Engineer: The target is a homolog to phage protein MTPG_00003.

Target sequence: MAAFSDYLESGILEHTLRGTTLPTPSSIYVALFTSDPTDADTGDEVTDSAYVRQDAAKGDSISSGWTSPTDSGDGKVSSNAKVIQFPPIADGSVTVTHYALYDAQSGGNMLYHGEFTVAKTLEINDVLSVDIGGIQVILR

Starting binder: NYQKMVRDDKKDSDYATLVLQIKLKNGELKKDLEKYLEDYKKDNKGKDESDFFKMYPYPGSDGSEKAVIVLRIKKSELDKVLKSA

Structure prediction before any mutation:
């Protein structure tokens, strides 16, 4: 289950209650973490030499990377519509426990964060891939 | 056409690490990027190559040939290298 970042919580309230524009990202970038990112973007993002955040849309329009929201219990869900493949690990053992969704490939604002169901320990040359539907953003 | 990350160098604020994910064509870099990298390596002559340049080719899940190139580079050079990519 994904959680809002502090940035997005403030942005939604400013937008919906105070008339401020909430910028539309050019795309959504999936980041990997070895610790809890927290709502304040204070976790440990992967630092392997070959690591690059992945554009969920793979260069196409932002909406092509995510399903249109549908019902999920008493909430709504959107999930990744394309496989997300990260480069093979170059440096050594990395244990990935969490993900976060950013509005930029480097830096930027974290929008959502969540925990993978099963932590993945990756050795040199191992590839982390997220199958279609593997990241589900559920809002209630 | 490419994806990238930039990480600040912890010791020298004028430098960054550029991690550049690209597609290869027939196992080769785009010519403008190849030329930039030849010049870049000449500018770093006398250093251990692994300290300033690494390349990791790998197969993409879409059947493409991909590579990640890692450069330790002055921030002032970022626009130049990205333009060649």
């Amino acid at each position: 289950m994904a959680a809002f970042s502090d940035y997005l919580e403030s942005g939604i309230l400013e937008h919906t209650l105070r008339g401020t524009t909430l910028p539309t990202p050019s795309s959504i970038y999936v980041a990997l973490f070895t610790s809890d990112p927290t709502d304040a973007d204070t976790g440990d993002e992967v630092t392997d030499s070959a690591y690059v955040r992945q554009d969920a849309a793979k260069g196409d329009s932002i909406s092509s990377g995510w399903t249109s929201p549908t019902d999920s219990g008493d909430g709504k869900v959107s999930s990744n519509a394309k496989v997300i493949q990260f480069p093979p690990i170059a440096d050594g053992s990395v244990t990935v426990t969490h993900y976060a969704l950013y509005d930029a490939q480097s830096g930027g604002n974290m929008l959502y964060h969540g925990e993978f169901t099963v932590a993945k320990t990756l050795e040199i040359n191992d590839v982390l891939s997220v199958d279609i539907g593997g990241i589900q953003v559920i809002l209630r | 056409n490419y994806q990238k990350m930039v990480r600040d160098d912890k010791k020298d604020s004028d430098y960054a690490t550029l991690v550049l994910q690209i597609k290869l064509k027939n196992g080769e870099l785009k010519k403008d990027l190849e030329k930039y990298l030849e010049d870049y390596k000449k500018d770093n002559k006398g250093k251990d190559e692994s300290d300033f340049f690494k390349m990791y080719p790998y197969p993409g899940s879409d059947g493409s040939e991909k590579a990640v190139i890692v450069l330790r580079i002055k921030k002032s050079e970022l626009d130049k290298v990205l333009k060649s990519a």

Analyst: Every structure and outcome here is computed rather than measured, with each effect drawn from a comparison of predicted interfaces.

Engineer: Does swapping the binder's R to G at position 7 compromise recognition of the target?

Analyst: Yes, predicted recognition is compromised. R7, on the binder's first strand, hydrogen-bonds to the backbone of target D48 and Y51. Glycine has no side chain to reach that loop, which may be why the mutant has no reliable placement. The starting design remains the reference.

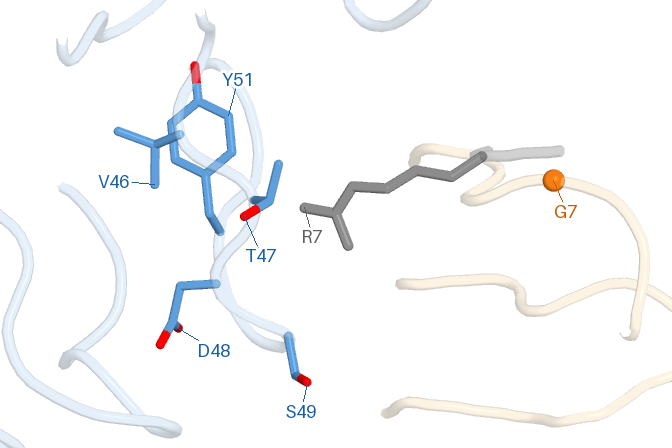
R to G at position 7, with the old side chain gray, the new residue orange, and target residues including D48, S49 and Y51 blue. Each close-up shows one of several predicted models, with close polar atoms joined by dashes; a bond that most other predictions lack is treated as absent in the text.

Engineer: Would V to K at position 19, with P to A at position 59, mature affinity?

Analyst: No, predicted affinity stays about flat, so neither is kept. Binder V19, on the second strand, rests against target A50 and V52. K19 touches target S49 and V52 and bonds to the backbone of D48, S49 and Y51, but binder R7 loses its bonds there, suggesting a trade. A59 retains proline's backbone bond to target Q85.

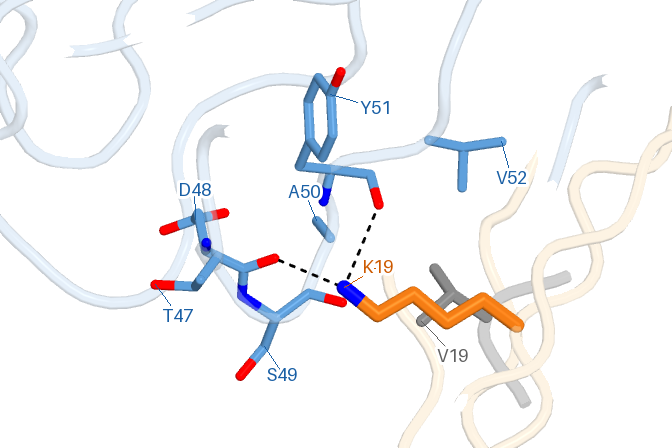
V to K at position 19, with target D48, S49, Y51 and V52.

Engineer: What would you anticipate from K to V at position 4 plus S to E at position 50?

Analyst: Essentially no change in predicted binding, and the reference stands. Binder position 4 bonds to target Q105 through its backbone, which valine does too. Binder position 50 lies in a loop with no lasting target contact either way.

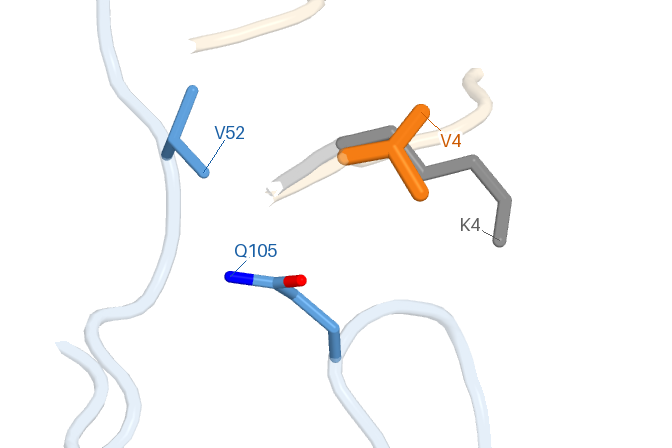
K to V at position 4, with target V52 and Q105.

Engineer: What is the expected outcome of K to F at position 4 with V to D at position 19?

Analyst: Probably greatly diminished binding, with no dependable bound arrangement. Aspartate would put a charge where valine meets the target's nonpolar A50 and V52, near acidic D48. That could be costly, though the phenylalanine may contribute.

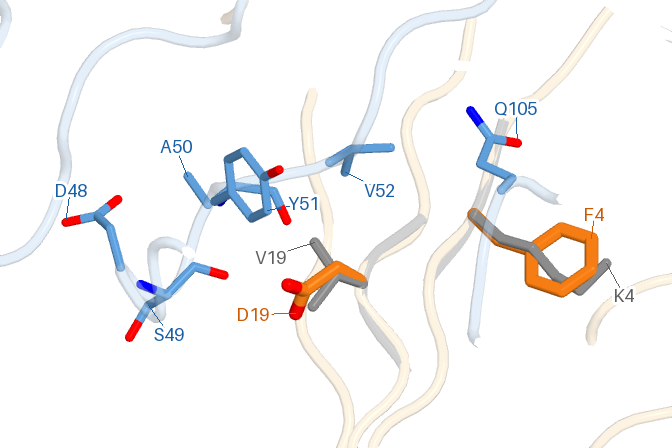
V to D at position 19 and K to F at position 4, overlaid on the reference pose, with target D48, A50, V52 and Q105.

Engineer: Is binding impaired by Q to N at position 3 and M to Y at position 5?

Analyst: Yes, it is predicted to be impaired. Binder Q3 bonds to target Q105 and the D55 backbone, whereas N3 bonds to Q54. Binder M5 lies against target Y51, V52, R53 and Q105; tyrosine exchanges R53 and Q105 for S106. The strand also loses hydrogen bonds to target Q105, S106 and Y51, perhaps because the ring unsettles it.

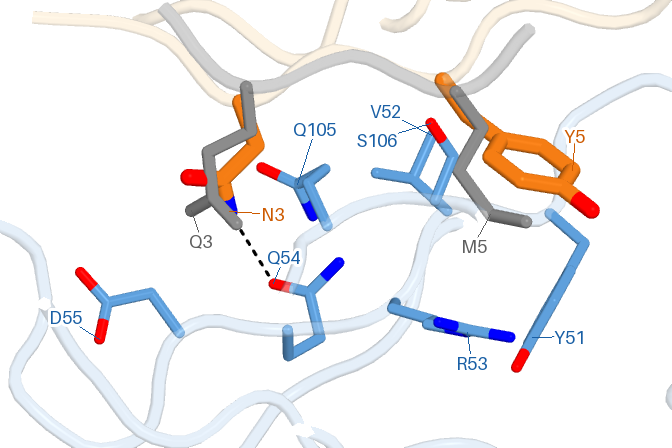
M to Y at position 5 and Q to N at position 3, with target Y51 through D55, Q105 and S106.

Engineer: Judge Q to L at position 3 with V to I at position 19: does binding drop?

Analyst: Yes, predicted binding drops sharply, and no convincing complex forms. Leucine cannot make glutamine's side-chain hydrogen bonds, and isoleucine may crowd target A50 and V52. Either could be responsible.

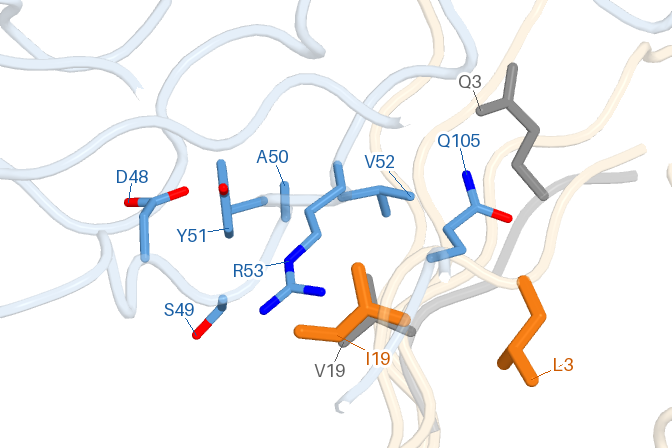
V to I at position 19 and Q to L at position 3, overlaid on the reference pose, with target A50, V52 and Q105.

Engineer: Does Q to L at position 3 compromise recognition when paired with V to A at position 6?

Analyst: Yes, modelled recognition suffers. Binder L3 touches target Q54 and Q105 but lacks the bonds to D55 and Q105. A6 loses valine's backbone bond to target S106, and binder M5 leaves target Q105. The first strand seems less firmly anchored.

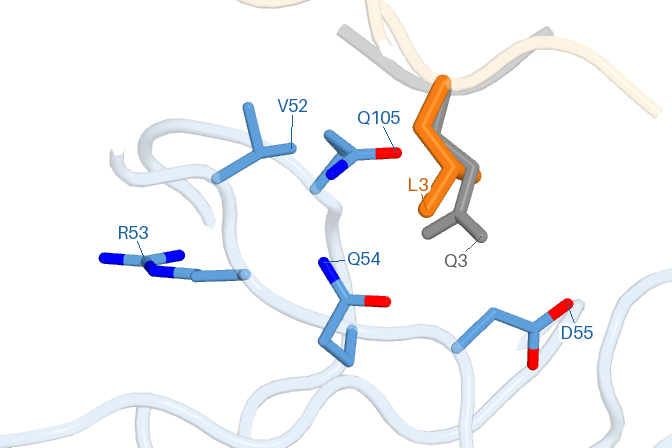
Q to L at position 3, with target Q54, D55 and Q105.

Engineer: Would V to F at position 68 count as affinity-maturing?

Analyst: No, it severely erodes predicted affinity and leaves the binder's placement uncertain. V68, on the fourth strand, fits against target A50 and P87, where there is probably too little room for a phenyl ring.

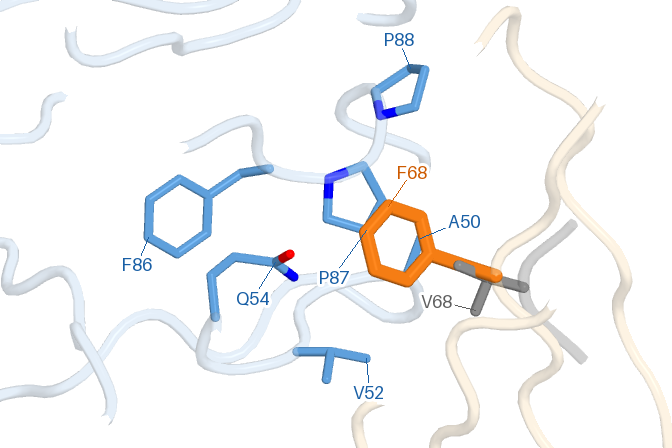
V to F at position 68, overlaid on the reference pose, with target A50 and P87.

Engineer: What would you anticipate from Q to N at position 3 alone?

Analyst: Essentially no predicted change, so it isn't adopted. N3 touches target V52 and bonds to Q54. Binder N1 and Y2 gain bonds to target K58 and Q105, respectively, perhaps offsetting losses such as binder P59's bond to target Q85. This points to the tyrosine at position 5 as the likely liability in the earlier pair.

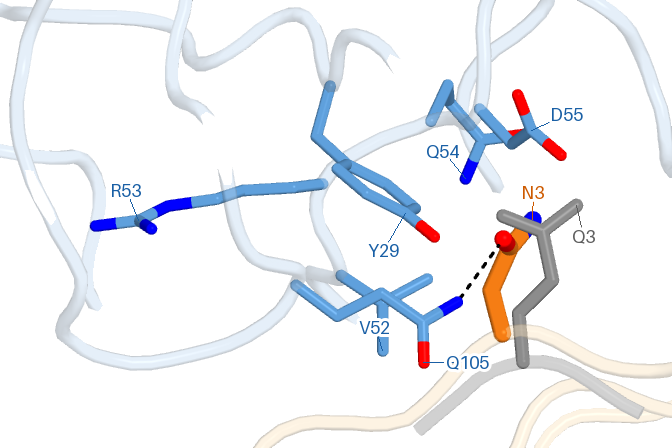
Q to N at position 3, with target V52, Q54, D55 and Q105.

Engineer: What is expected of Y to D at position 58 with V to S at position 70?

Analyst: Probably much weaker binding, without a trustworthy pose. Binder Y58, on the third strand, covers target P87 and P88, while V70 only grazes target S49. Aromatic rings pack well on prolines, so losing the tyrosine is the likelier cause, though it isn't isolated.

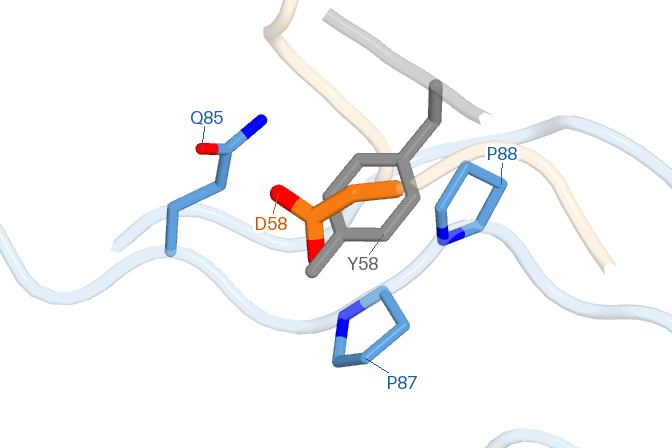
Y to D at position 58, overlaid on the reference pose, with target Q85, P87 and P88.

Engineer: Is binding impaired by Q to H at position 3 plus Y to V at position 58?

Analyst: Yes, heavily in the prediction, and the mutant has no clear placement. Valine may be too short to cover the target's prolines, and histidine may alter the bonding at target D55 and Q105.

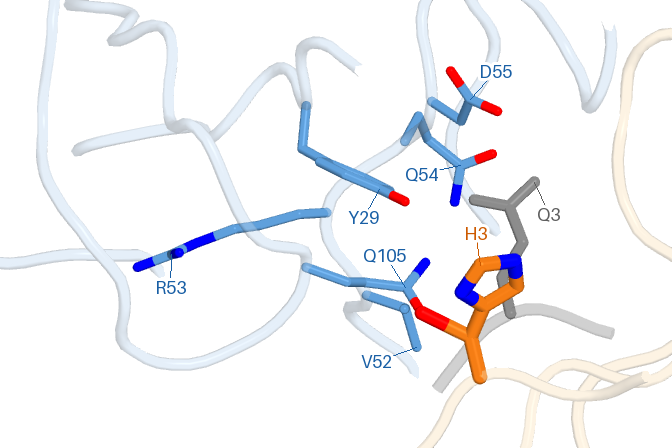
Q to H at position 3, with target Q54, D55 and Q105.

Engineer: Judge K to M at position 4 with S to A at position 61: does binding drop?

Analyst: No, predicted binding climbs, and this mutant becomes the reference. M4 only brushes target V52, Q105 and S106, without lysine's backbone bond to Q105. In the binder's loop, A61 keeps serine's backbone bond and packing with target Q85. Binder M5 gains contact with target S106, but these small shifts don't clearly explain the gain or single out either swap.

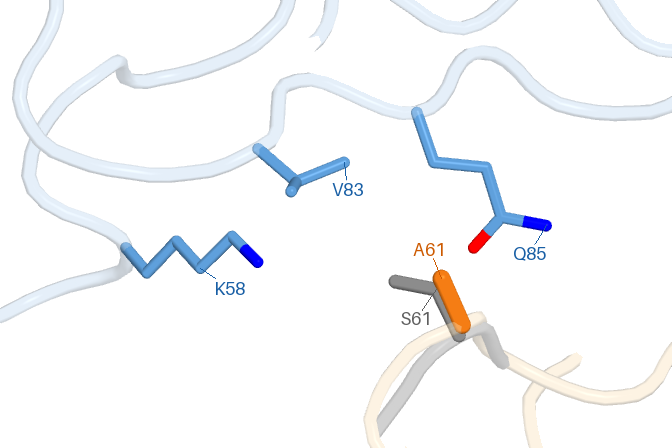
S to A at position 61, with target K58, V83 and Q85.

Engineer: Does M to E at position 4 compromise recognition?

Analyst: Yes, computed recognition is compromised, so methionine stays. Both residues merely skim target V52, Q105 and S106. Binder M5 loses its contact with S106, while Q3 gains a bond to target Q54. A negative charge may be unwelcome here, but the contacts say little.

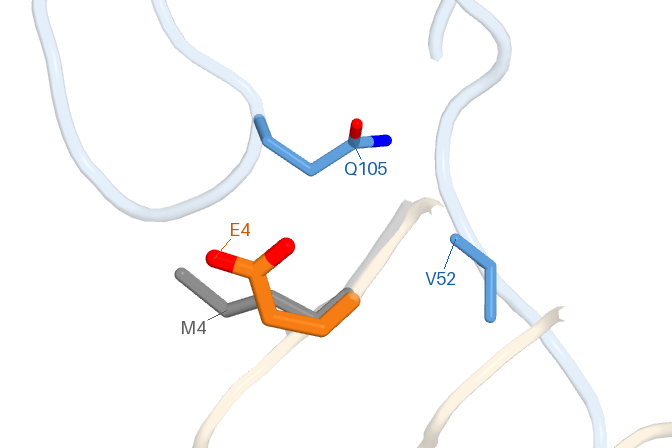
M to E at position 4, with target V52 and Q105.

Engineer: Would N to Y at position 1 with Q to R at position 3 mature affinity?

Analyst: No, predicted affinity erodes badly, and no well-defined complex emerges. Binder N1 hardly reaches target G59, whereas Q3 is closely engaged. A long, positive arginine may fit glutamine's site poorly, although the tyrosine could also matter.

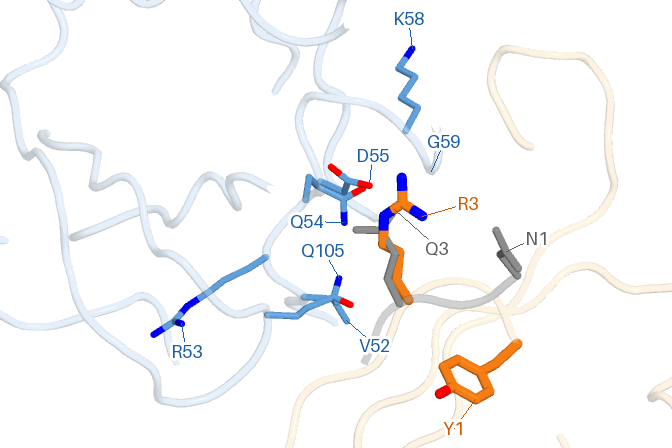
Q to R at position 3 and N to Y at position 1, with target D55, G59 and Q105.

Engineer: What would you anticipate from V to A at position 19?

Analyst: An improvement in predicted binding, and the swap joins the reference. Alanine gives up valine's packing on target A50 and V52, only lightly touching that loop. Binder M4 gains a backbone bond to target Q105, Q3 shifts from Q105 toward target D55, and M5 leaves target S106. The smaller side chain may let the neighboring strand settle differently.

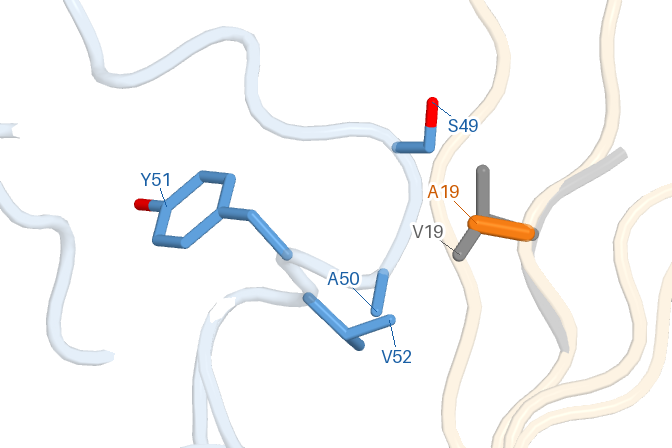
V to A at position 19, with target S49 through V52.

Engineer: What is the expected outcome of M to A at position 4 with Y to W at position 58?

Analyst: Probably far weaker binding. A4 keeps the backbone bond to target Q105, and W58 spreads beyond target P87 and P88 onto Q85 and F86. However, the binder moves, and its P59 and A61 lose their backbone bonds to Q85. The larger ring may displace that segment, though the swaps aren't separated.

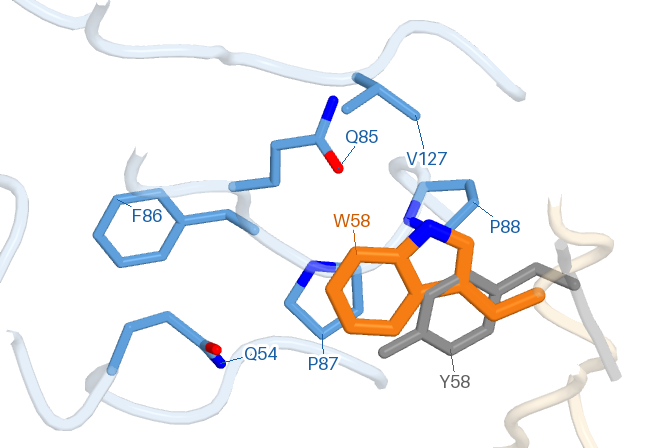
Y to W at position 58, with target Q85 through P88.

Engineer: Is binding impaired by Q to H at position 3 with M to A at position 5?

Analyst: Yes, predicted binding is strongly impaired. H3 keeps the bond to the target's D55 backbone and packs broadly, but loses the reference's bond to Q54. A5 reaches only target V52, giving up Y51 and R53. Binder V6 also loses its bond to target S106, and Y56 its contact with A50. Losing methionine's nonpolar surface plausibly contributes.

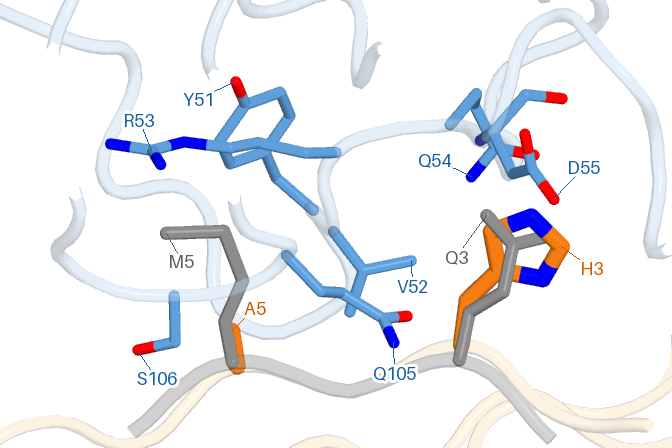
Q to H at position 3 and M to A at position 5, with target Y51 through D55 and Q105.

Engineer: Judge R to K at position 7 with Y to I at position 56: does binding drop?

Analyst: No, it is predicted to climb, and both swaps enter the reference. Beforehand, R7 touches target T47 and bonds to the D48 backbone; K7 bonds to the backbone of D48, S49 and Y51. Position 56 shifts from target A50 and A90 to P88 and A90. Binder K54 gains a salt bridge with target D91 and Q3 regains its Q105 bond, though V6 loses its S106 bond. Lysine's compact ammonium group may suit the loop's carbonyls, but either swap could drive the gain.

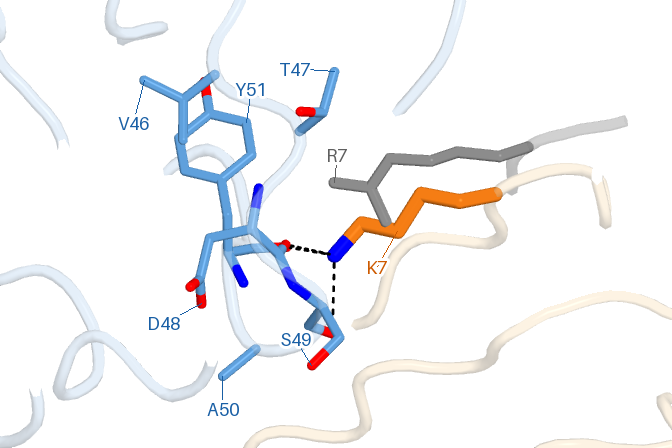
R to K at position 7, with target T47, D48, S49 and Y51.

Engineer: Does Q to I at position 21 compromise recognition?

Analyst: Yes, predicted recognition weakens. This second-strand swap trades a hydrogen bond to target Q54 for packing on V52. Binder Y58 gains bonds to target Q54 and Q85, but Q3 loses its bond to D55, and A61 its bond to Q85. Glutamine's polar link may help keep the interface aligned.

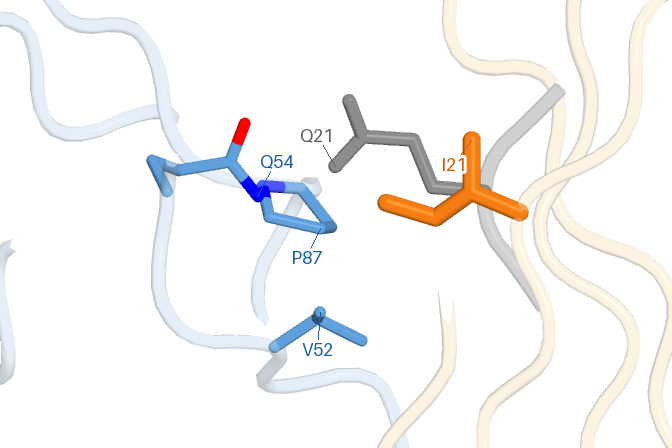
Q to I at position 21, with target V52, Q54 and P87.

Engineer: Which design comes out best overall?

Analyst: The one combining K to M at position 4, R to K at position 7, V to A at position 19, Y to I at position 56 and S to A at position 61. It is predicted to bind far better than the start, with a confidently modelled interface.

Its sequence is: NYQMMVKDDKKDSDYATLALQIKLKNGELKKDLEKYLEDYKKDNKGKDESDFFKMIPYPGADGSEKAVIVLRIKKSELDKVLKSA

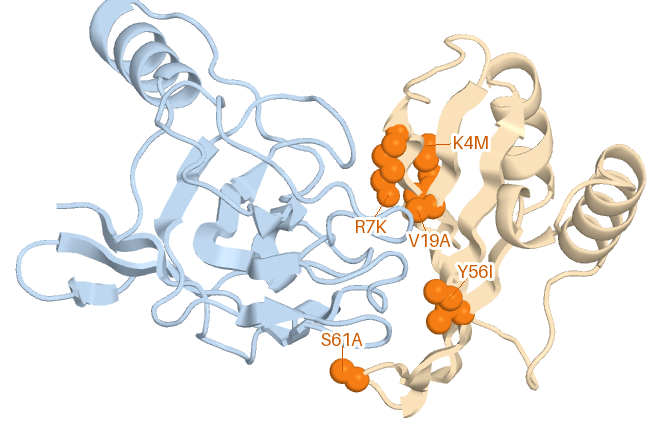
The whole final complex, with the target pale blue, the binder pale orange and side chains that differ from the start as orange spheres.

Engineer: What does this target want from a binder?

Analyst: Along the target's loop from D48 to D55, the predictions favor hydrogen-bonding side chains around modest nonpolar ones. Binder K7 bonds to the loop's backbone, Q21 to target Q54, and Q3 to target D55 and Q105, with asparagine tolerated at position 3 in the starting design. Flexible M5 covers target Y51, V52 and R53, while small A19, V68 and V70 surround target A50.

At the neighboring patch, they favor binder Y58 over target P87 and P88, I56 against P88 and A90, and positive K54 beside D91, with the backbone of binder positions 59 and 61 bonding to target Q85.

Single swaps argue against glycine at binder position 7, glutamate at 4, isoleucine at 21 and phenylalanine at 68. Paired swaps warn, less directly, against replacing M5 or Y58, putting leucine, histidine or arginine at 3, or putting aspartate or isoleucine at 19. Overall, the predictions favor side chains that fit without disturbing the nearby hydrogen bonds, even where a bulkier one would touch more of the target.